The target is Protein enhancer of rudimentary-like, from Diptera: MSHTILLVQPGACPQSRTFCDYESLNECMEGVCKSYEDHLKKLYPNKRTIKYEIGQLFDFIDTMRDICCLVYQKTTRTYAPFNKKWIKDKLYVMLRSAS

The starting antibody Fv, numbered sequentially along each chain, is: VH: EVQLVESGGGLVQPGGSLRLSCAASGFTVSNYYMNWVRQAPGKGLEWVGEIKNDPEGGTTHYAESVKGRFTISRDDSKNSLYLQMNSLKTEDTAVYYCARLNIDPPISIIDVDIESPWGQGTTVTVSS VL: DIVMTQTPLSLSVTPGQPASISCKSSQSLVNSKGRTYLNWVLQKPGQSPQRLIYEASTRDSGVPDRFSGSGSGTDFTLKISRVEAEDVGVYYCMQDYSLITFGQGTKLEIK

Modelled complex:
Amino acid sequence: MSHTILLVQPGACPQSRTFCDYESLNECMEGVCKSYEDHLKKLYPNKRTIKYEIGQLFDFIDTMRDICCLVYQKTTRTYAPFNKKWIKDKLYVMLRSAS
Amino acid sequence: EVQLVESGGGLVQPGGSLRLSCAASGFTVSNYYMNWVRQAPGKGLEWVGEIKNDPEGGTTHYAESVKGRFTISRDDSKNSLYLQMNSLKTEDTAVYYCARLNIDPPISIIDVDIESPWGQGTTVTVSS
Amino acid sequence: DIVMTQTPLSLSVTPGQPASISCKSSQSLVNSKGRTYLNWVLQKPGQSPQRLIYEASTRDSGVPDRFSGSGSGTDFTLKISRVEAEDVGVYYCMQDYSLITFGQGTKLEIK
């Protein structure tokens, strides 16, 4: 179990900073996908099916002013920080293997 | 409002060089595979080469007809794609397009436009 | 390289009549997860190419439902149920399974 904290600043305003925590890195990555899917449902409320490519998810991530995650390390009992590029690389591997 | 705009075409002599540019808006080029495609006068579409997305390391591949003479590059700070053409031949005369052609979707079902933008093209004429 | 072969190379159709274009690939365009890497592209006179169909049978947004794609493995077909004047141009099949290659194109004209 790698408790994971996702930190997001969607826009320029520091008051827009938020976080979500997840029981695992995989759940955090799925949470990022769900955030994009929820965004799409708001943009296209009349659509019944949803299909997107990985590049579109990455474009969505790039609209955020800042995004990173903290992953719990059992061996050190500390959280390691990971940046946007690392998040995209993890999403890429996860989504390619599942499709 | 995804858009690609090519520029830099012109008249050049055989053996010369030319650099084409492709400015992208509405998406980040490094998140996608990008391609150059050309069309000689009165002929069909011919793939020239690709540059892969950042997760694939931005590696390039080329059609055999241009390998060793053409180089694709990307400037992420300008969200732009380039085609450096060296040792040009008369058979390189064509309209050159940049395009986003590859699809790499996850298994999510959204009725969202999976776009395949092409630029308007820029004409390269290689003639003495 | 994957060779894409189109037939016919030219097609002259009376308005309102159907049209059919065949595309054959030199190898299967289906990956291990069942996804098919076959696309149809139209270039209208004086315009840049535009994609009509991806994944063999999925129409792009804004493409009329008179266009339909079908096929499997190596054999693919684009059908236009009722040809209209705006449908003139050159139709290409294109694979994105391994690099990119295009068919020779099929010129559609109204007679």
């Amino acid at each position: 179990m790698s408790h994971t904290i996702l930190l997001v600043q969607p826009g320029a305003c520091p008051q827009s900073r938020t976080f979500c925590d997840y029981e695992s890195l995989n759940e955090c990555m799925e949470g990022v996908c769900k955030s994009y899917e929820d965004h799409l449902k708001k943009l296209y409320p009349n659509k019944r099916t949803i299909k997107y490519e990985i590049g579109q998810l990455f474009d969505f991530i790039d609209t955020m002013r800042d995004i990173c995650c903290l992953v719990y390390q059992k061996t050190t009992r500390t959280y390691a920080p990971f940046n946007k590029k690392w998040i995209k690389d993890k999403l890429y591997v996860m989504l390619r293997s599942a499709s | 409002e995804v858009q690609l705009v090519e520029s830099g075409g012109g008249l050049v002599q055989p053996g010369g060089s030319l650099r084409l540019s492709c400015a992208a808006s509405g998406f980040t080029v490094s998140n996608y595979y990008m391609n150059w495609v050309r069309q000689a006068p009165g002929k069909g579409l011919e793939w020239v080469g690709e540059i892969k997305n950042d997760p694939e390391g931005g590696t390039t591949h080329y059609a055999e007809s241009v390998k060793g003479r053409f180089t694709i590059s990307r400037d992420d700070s300008k969200n732009s794609l380039y085609l450096q053409m060296n040792s040009l031949k008369t058979e390189d005369t064509a309209v050159y397009y940049c395009a986003r052609l590859n699809i790499d979707p996850p298994i999510s079902i959204i009725d969202v436009d999976i776009e395949s933008p092409w630029g308007q093209g820029t004409t390269v004429t290689v003639s003495s | 390289d994957i060779v894409m072969t189109q037939t016919p190379l030219s097609l002259s159709v009376t308005p309102g009549q159907p049209a059919s274009i065949s595309c054959k690939s030199s190898q299967s365009l289906v990956n291990s997860k069942g996804r098919t890497y076959l696309n149809w592209v139209l270039q209208k006179p004086g315009q840049s190419p535009q994609r009509l169909i991806y994944e063999a049978s999925t129409r792009d947004s804004g493409v009329p439902d008179r266009f339909s794609g079908s096929g499997s493995g190596t054999d693919f077909t684009l059908k236009i149920s009722r040809v209209e004047a705006e449908d003139v141009g050159v139709y290409y099949c294109m694979q994105d399974y391994s690099l990119i290659t295009f068919g020779q194109g099929t010129k559609l004209e109204i007679k």

All structures and binding outcomes here are computed predictions, not measurements.

## Variant 1: I107E

Heavy-chain I107E puts a charge in CDR-H3, where Ile107 has no consistent target contact. The predicted effect on binding, judged against the parent sequence (the best design so far), is a large reduction. No reliable pose emerges, and the old contacts do not explain the loss.

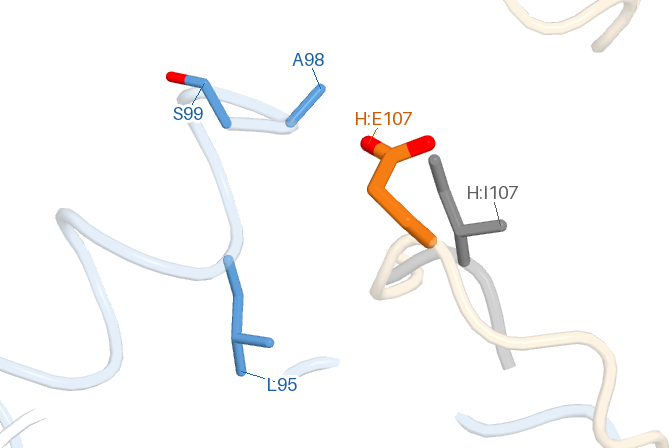
Heavy-chain I107E near target Leu95, Ala98 and Ser99, with the old side chain gray, the new one orange and target residues blue. These views use one predicted model apiece and draw its polar contacts as dashes; the discussion ignores those that don't recur across predictions.

## Variant 2: Y33R, E56S, D104G

Heavy-chain Tyr33 grazes target Tyr92, Glu56 packs against and hydrogen-bonds to it, and both Glu56 and Asp104 form salt bridges with target Arg96. Predicted affinity after Y33R, E56S and D104G stands far below that of the parent sequence. The pose is uncertain, but removing two acids near an arginine while adding a positive charge is plausibly costly.

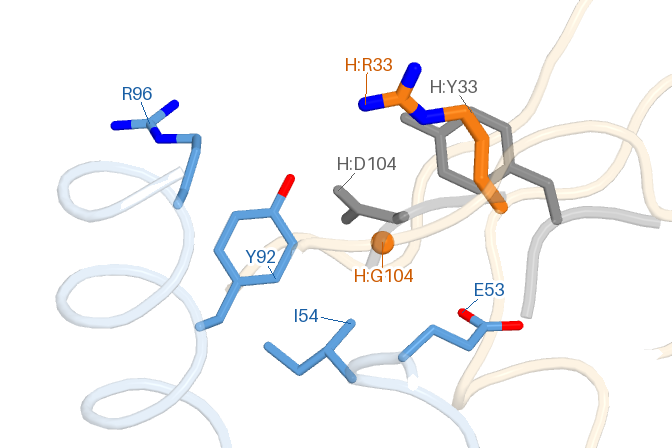
Heavy-chain D104G and Y33R with target Glu53, Ile54, Tyr92 and Arg96.

## Variant 3: E56I, I109K

Heavy-chain E56I removes the same CDR-H2 acid, while I109K replaces an isoleucine lying against target Thr49 and Ile50. Modelled affinity decreases relative to the parent sequence. No dependable pose results, and either the lost salt bridge or a lysine near target Lys51 could be responsible.

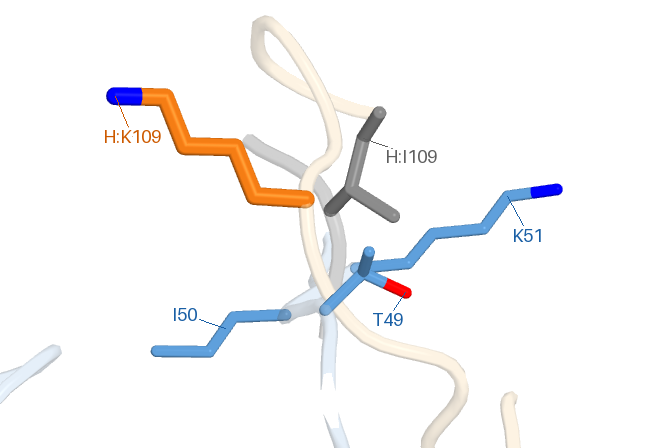
Heavy-chain I109K with target Thr49, Ile50 and Lys51.

## Variant 4: I114N

Heavy-chain Ile114 in CDR-H3 rests against target Lys51 and Tyr52. The prediction for I114N is impaired binding. The new contacts are unclear, but a polar amide probably substitutes poorly for nonpolar packing.

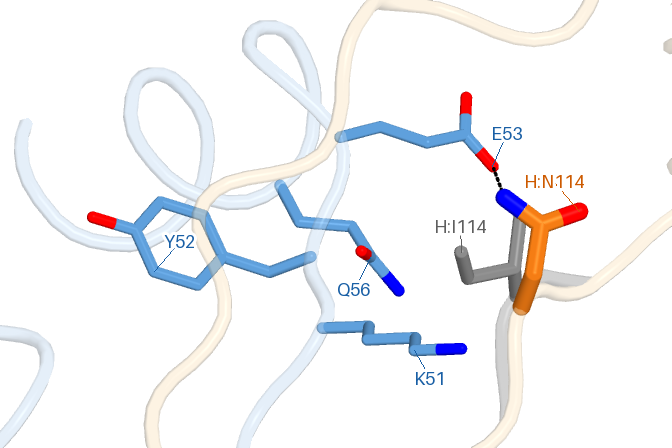
Heavy-chain I114N with target Lys51, Tyr52, Glu53 and Gln56.

## Variant 5: N53G

Heavy-chain N53G removes a CDR-H2 side chain that only brushes target Tyr92. The computed effect on binding is a large reduction, so the starting design remains the parent sequence. No convincing pose appears. So light a contact hardly explains this, though glycine may loosen the loop.

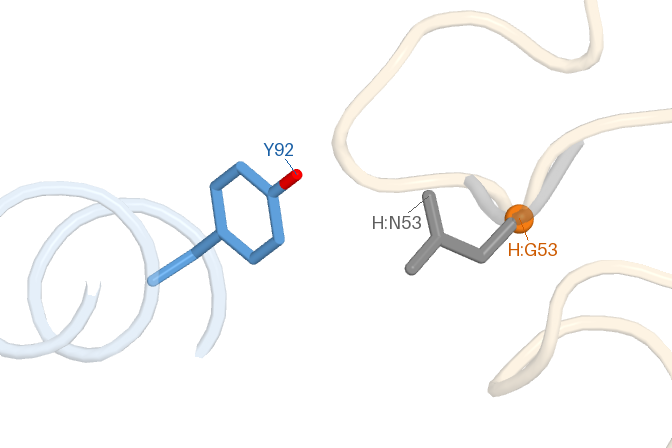
Heavy-chain N53G beside target Tyr92.

## Variant 6: D54E, I109G

Heavy-chain Asp54 has no stable contact, while Ile109 packs against target Thr49 and Ile50 and pairs backbones with the latter. Predicted affinity after D54E and I109G stands above that of the parent sequence, and both are kept.

Glu54 just reaches target Lys85, and Gly109 skims target residues 49 to 51. The longer acid, a more flexible CDR-H3 or both may help.

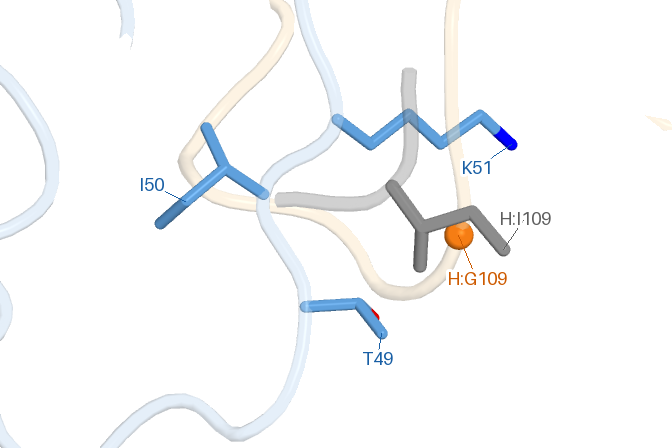
Heavy-chain I109G with target Thr49, Ile50 and Lys51.

## Variant 7: D104L, D113V

Heavy-chain Asp104 now leans on target Ile54 and makes a backbone hydrogen bond to target Glu53, while the Asp113 backbone bonds to target Gln56. Following D104L and D113V, expected affinity increases, making this the parent sequence.

Leu104 stays against Ile54, and Val113 keeps its bond while adding packing on target Tyr44. Heavy-chain Glu54 also gains a salt bridge with target Lys85, although it nears the like-charged Asp89. Nonpolar side chains plausibly suit Ile54 and Tyr44 better than acids do.

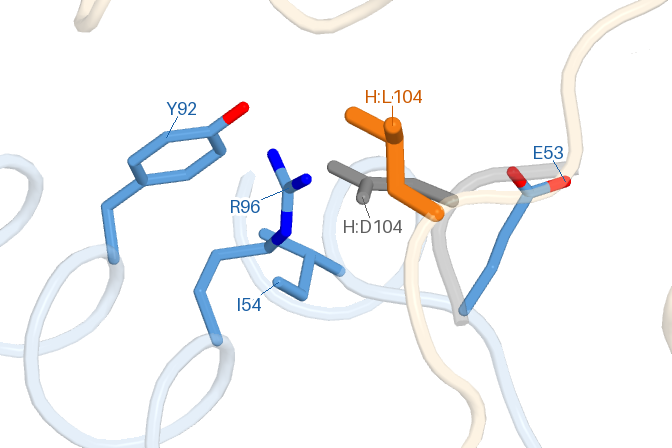
Heavy-chain D104L with target Glu53, Ile54, Tyr92 and Arg96.

## Variant 8: E54D

Heavy-chain E54D shortens the acid that pairs with target Lys85. The forecast is a severe impairment of binding, so Glu54 stays. There is no trustworthy pose, but because the charge is unchanged, glutamate's extra reach probably matters.

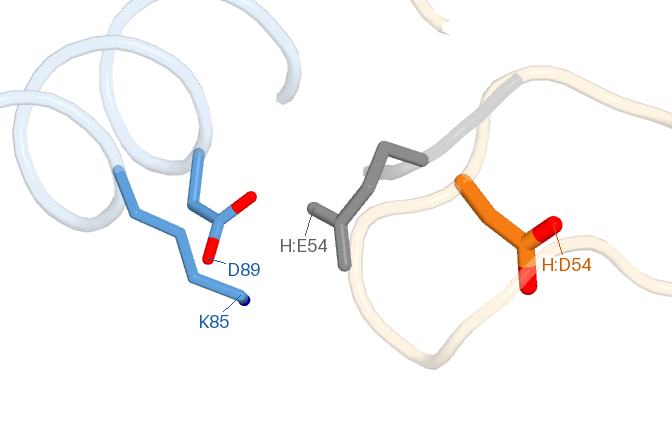
Heavy-chain E54D, laid onto the earlier design's pose, with target Lys85 and Asp89.

## Variant 9: V113G

Heavy-chain V113G removes the side chain touching target Tyr44. Its predicted effect on binding is about neutral, and the parent sequence keeps valine. Gly113 loses that packing but retains the backbone bond to target Gln56, suggesting that valine's packing is dispensable.

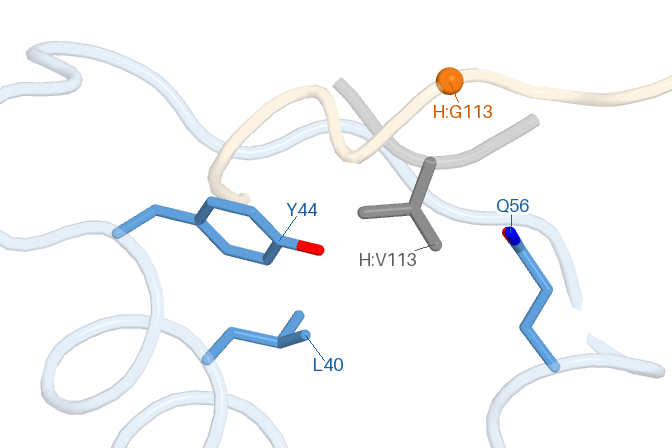
Heavy-chain V113G with target Leu40, Tyr44 and Gln56.

## Variant 10: P105A, I107E, S108G

Heavy-chain Pro105 sits against target Arg96 and Ser99, Ile107 now contacts target Tyr52 and Leu95, and Ser108 grazes target Ile50 and Lys51. Modelled affinity after P105A, I107E and S108G stands above that of the parent sequence, and all three carry forward.

The Ala105 backbone bonds to target Ser99, Glu107 pairs backbones with target Ala98, and Gly108 brushes Lys51. The loop may be freer to settle against the target's C-terminus. I107E alone was strongly disfavored in the starting design, so its effect appears to depend on the surrounding sequence.

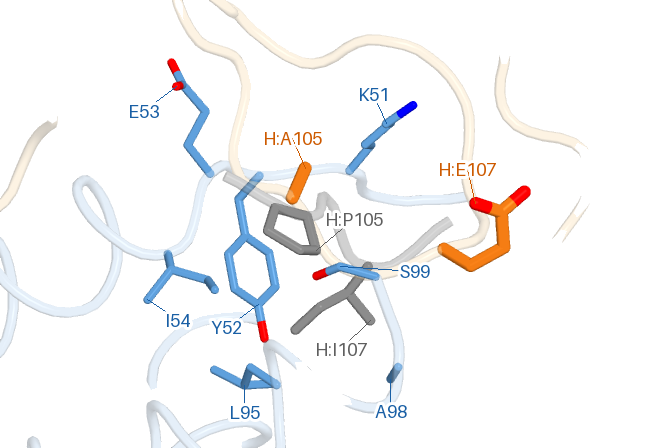
Heavy-chain P105A and I107E with target residues including Tyr52, Leu95, Ala98 and Ser99.

## Variant 11: L104F, A105P, I114V

Heavy-chain Leu104 and Ala105 make backbone bonds to target Ile54 and Ser99 respectively, and Ile114 rests on target Glu53. Following L104F, A105P and I114V, computed affinity decreases sharply.

Phe104 adds packing on target Ile54 and Arg96, but Pro105 trades the Ser99 bond for contact with target Lys51, and Val114 makes only glancing contacts. A stiffer loop and thinner packing at 114 may contribute, though no replacement is isolated.

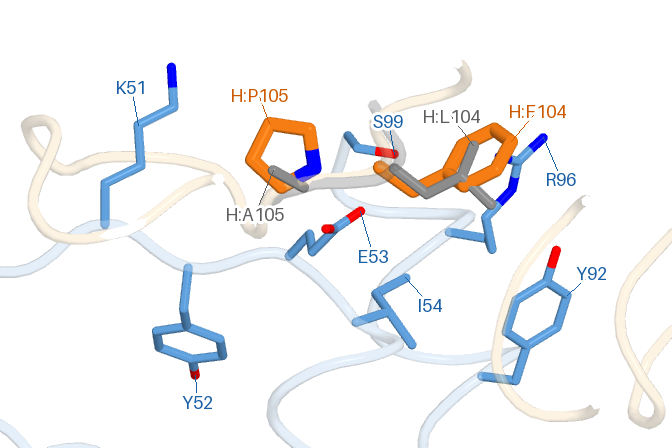
Heavy-chain L104F and A105P with target residues including Lys51, Ile54, Arg96 and Ser99.

## Variant 12: N31W

Heavy-chain Asn31 in CDR-H1 touches target Gly55 and Phe58 and hydrogen-bonds to target Asp59, Asp62 and Lys88. N31W is predicted to impair binding, leaving the parent sequence unchanged.

Trp31 packs against Gly55, Phe58 and Lys88 but makes none of those bonds, and heavy-chain Tyr32 loses its own to Gly55 and Asp59. Bulk seems a poor exchange for this polar network.

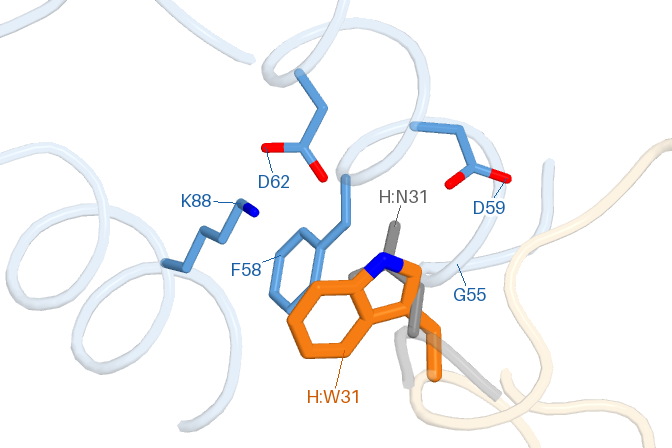
Heavy-chain N31W with target Gly55, Phe58, Asp59, Asp62 and Lys88.

## Variant 13: I110D

Heavy-chain Ile110 holds target Thr49 and Lys51 through its backbone. The expected effect of I110D on binding is an improvement, and it joins the parent sequence.

Asp110 pairs backbones with both residues and lies against target Lys47. An acid probably suits this basic loop, although no salt bridge from it is modelled.

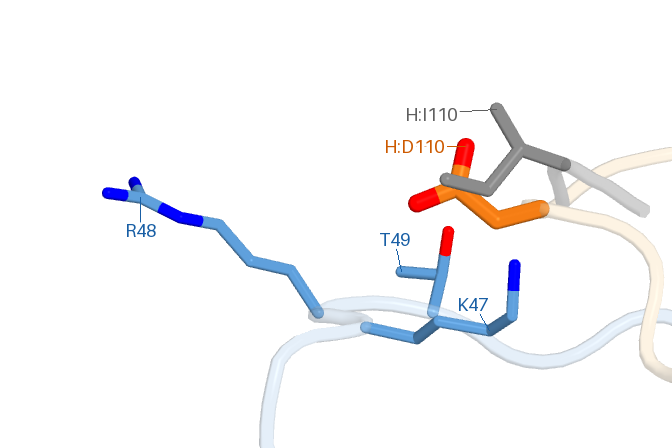
Heavy-chain I110D with target Lys47, Arg48 and Thr49.

## Variant 14: G108S, D110I

Heavy-chain G108S enlarges a glycine skimming target Ile50 and Lys51, while D110I removes the acid beside target Lys47. Predicted affinity stands far below that of the parent sequence.

Ser108 grazes Lys51, and Ile110 keeps only its backbone bond to that residue. The salt bridge to target Lys85 and the Ala105 bond to target Ser99 also disappear. Losing Asp110 likely explains part of the drop, and serine may add to it.

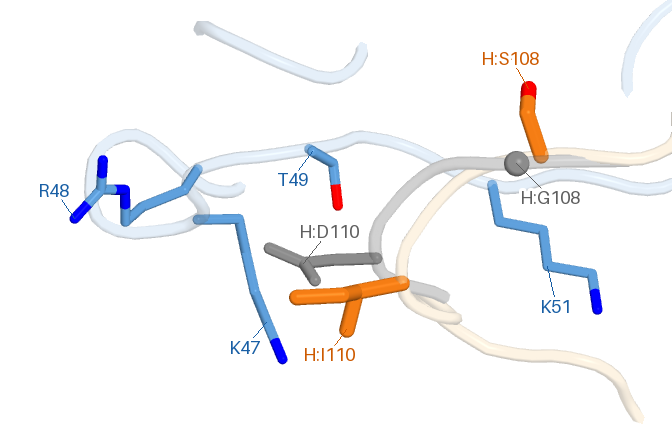
Heavy-chain D110I and G108S with target Lys47, Arg48, Thr49 and Lys51.

## Variant 15: E56D, G109D, D110I

Heavy-chain E56D shortens the partner of target Arg96, while G109D and D110I shift the acid beside target Lys47 one position earlier. Modelled affinity decreases steeply against the parent sequence.

Asp56 keeps target Tyr92 but loses Arg96, Asp109 hardly meets target Thr49, and Ile110 rests on target Lys51 without its backbone bonds. A new salt bridge from heavy-chain Asp111 to Lys47 does not compensate. An acid's reach and placement seem to matter beyond its charge.

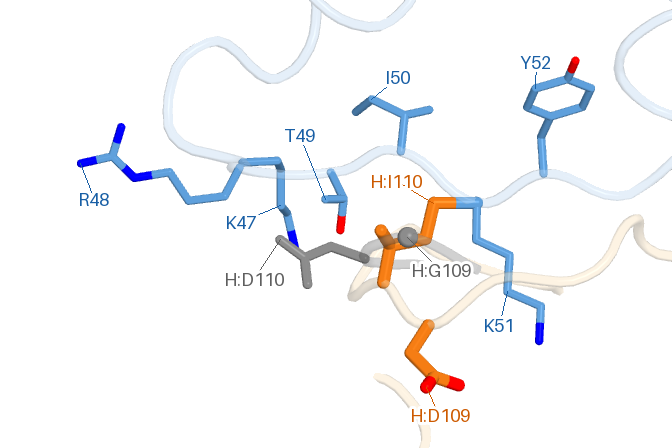
Heavy-chain D110I and G109D with target Lys47 through Tyr52.

## Variant 16: A105P, V113N

Heavy-chain Ala105 touches target Lys51 and bonds to Ser99, while Val113 packs against target Tyr44. The prediction for A105P with V113N is weaker binding, so neither is kept.

Pro105 makes only light contacts, Asn113 retains just its backbone bond to target Gln56, and heavy-chain Glu107 loses target Ala98. Since glycine was tolerated at 113, proline's rigidity is the likelier cause, though asparagine could contribute.

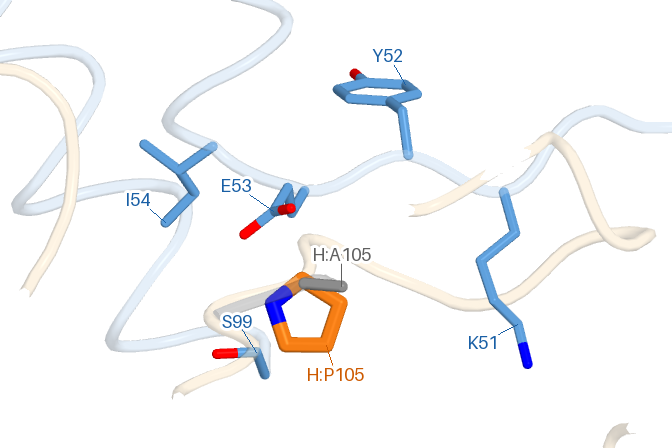
Heavy-chain A105P with target Lys51 through Ile54 and Ser99.

## What the predictions favor

The best design is variant 13, predicted to bind far better than the start: VH: EVQLVESGGGLVQPGGSLRLSCAASGFTVSNYYMNWVRQAPGKGLEWVGEIKNEPEGGTTHYAESVKGRFTISRDDSKNSLYLQMNSLKTEDTAVYYCARLNILAPEGGDDVVIESPWGQGTTVTVSS VL: DIVMTQTPLSLSVTPGQPASISCKSSQSLVNSKGRTYLNWVLQKPGQSPQRLIYEASTRDSGVPDRFSGSGSGTDFTLKISRVEAEDVGVYYCMQDYSLITFGQGTKLEIK

It carries heavy-chain D54E, D104L, P105A, I107E, S108G, I109G, I110D and D113V.

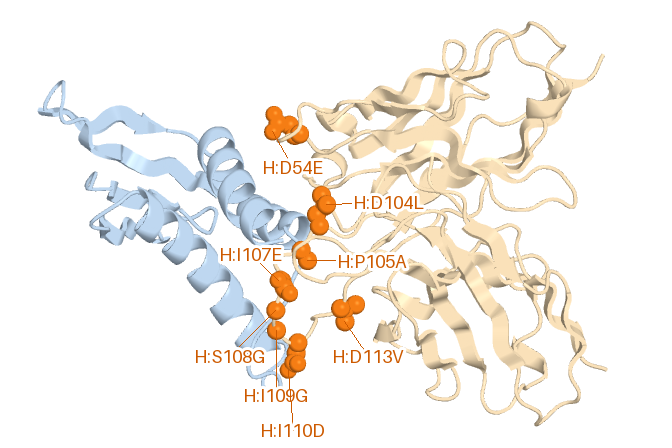
The final complex, with the target pale blue, the binder pale orange and side chains that differ from the start as orange spheres.

Against the target's helices, the predictions favor well-placed polar groups. Heavy-chain Asn31 and Tyr32 form hydrogen bonds around target Asp59, and heavy-chain Asn53 bonds to target Tyr92. Glutamates at heavy-chain 54 and 56 have the length to reach target Lys85 and Arg96.

In CDR-H3, they favor aspartate at 110 beside the target's basic loop and isoleucine at 114. Leu104, Glu107 and small residues at 105, 108 and 109 accompany a set of backbone hydrogen bonds, though their support comes only from combined replacements. Position 113 accepts valine or glycine. Other contacts persist untested: heavy-chain Val112 against target Leu40 and Tyr44, heavy-chain Arg100 with target Glu53, and light-chain Glu55 with target Lys51.

The heavy-chain changes to avoid, on these predictions, are tryptophan at 31, glycine at 53, a shorter acid at 54, isoleucine at 110 and asparagine at 114. With less certainty, the same goes for replacing Glu56 or restoring proline at 105.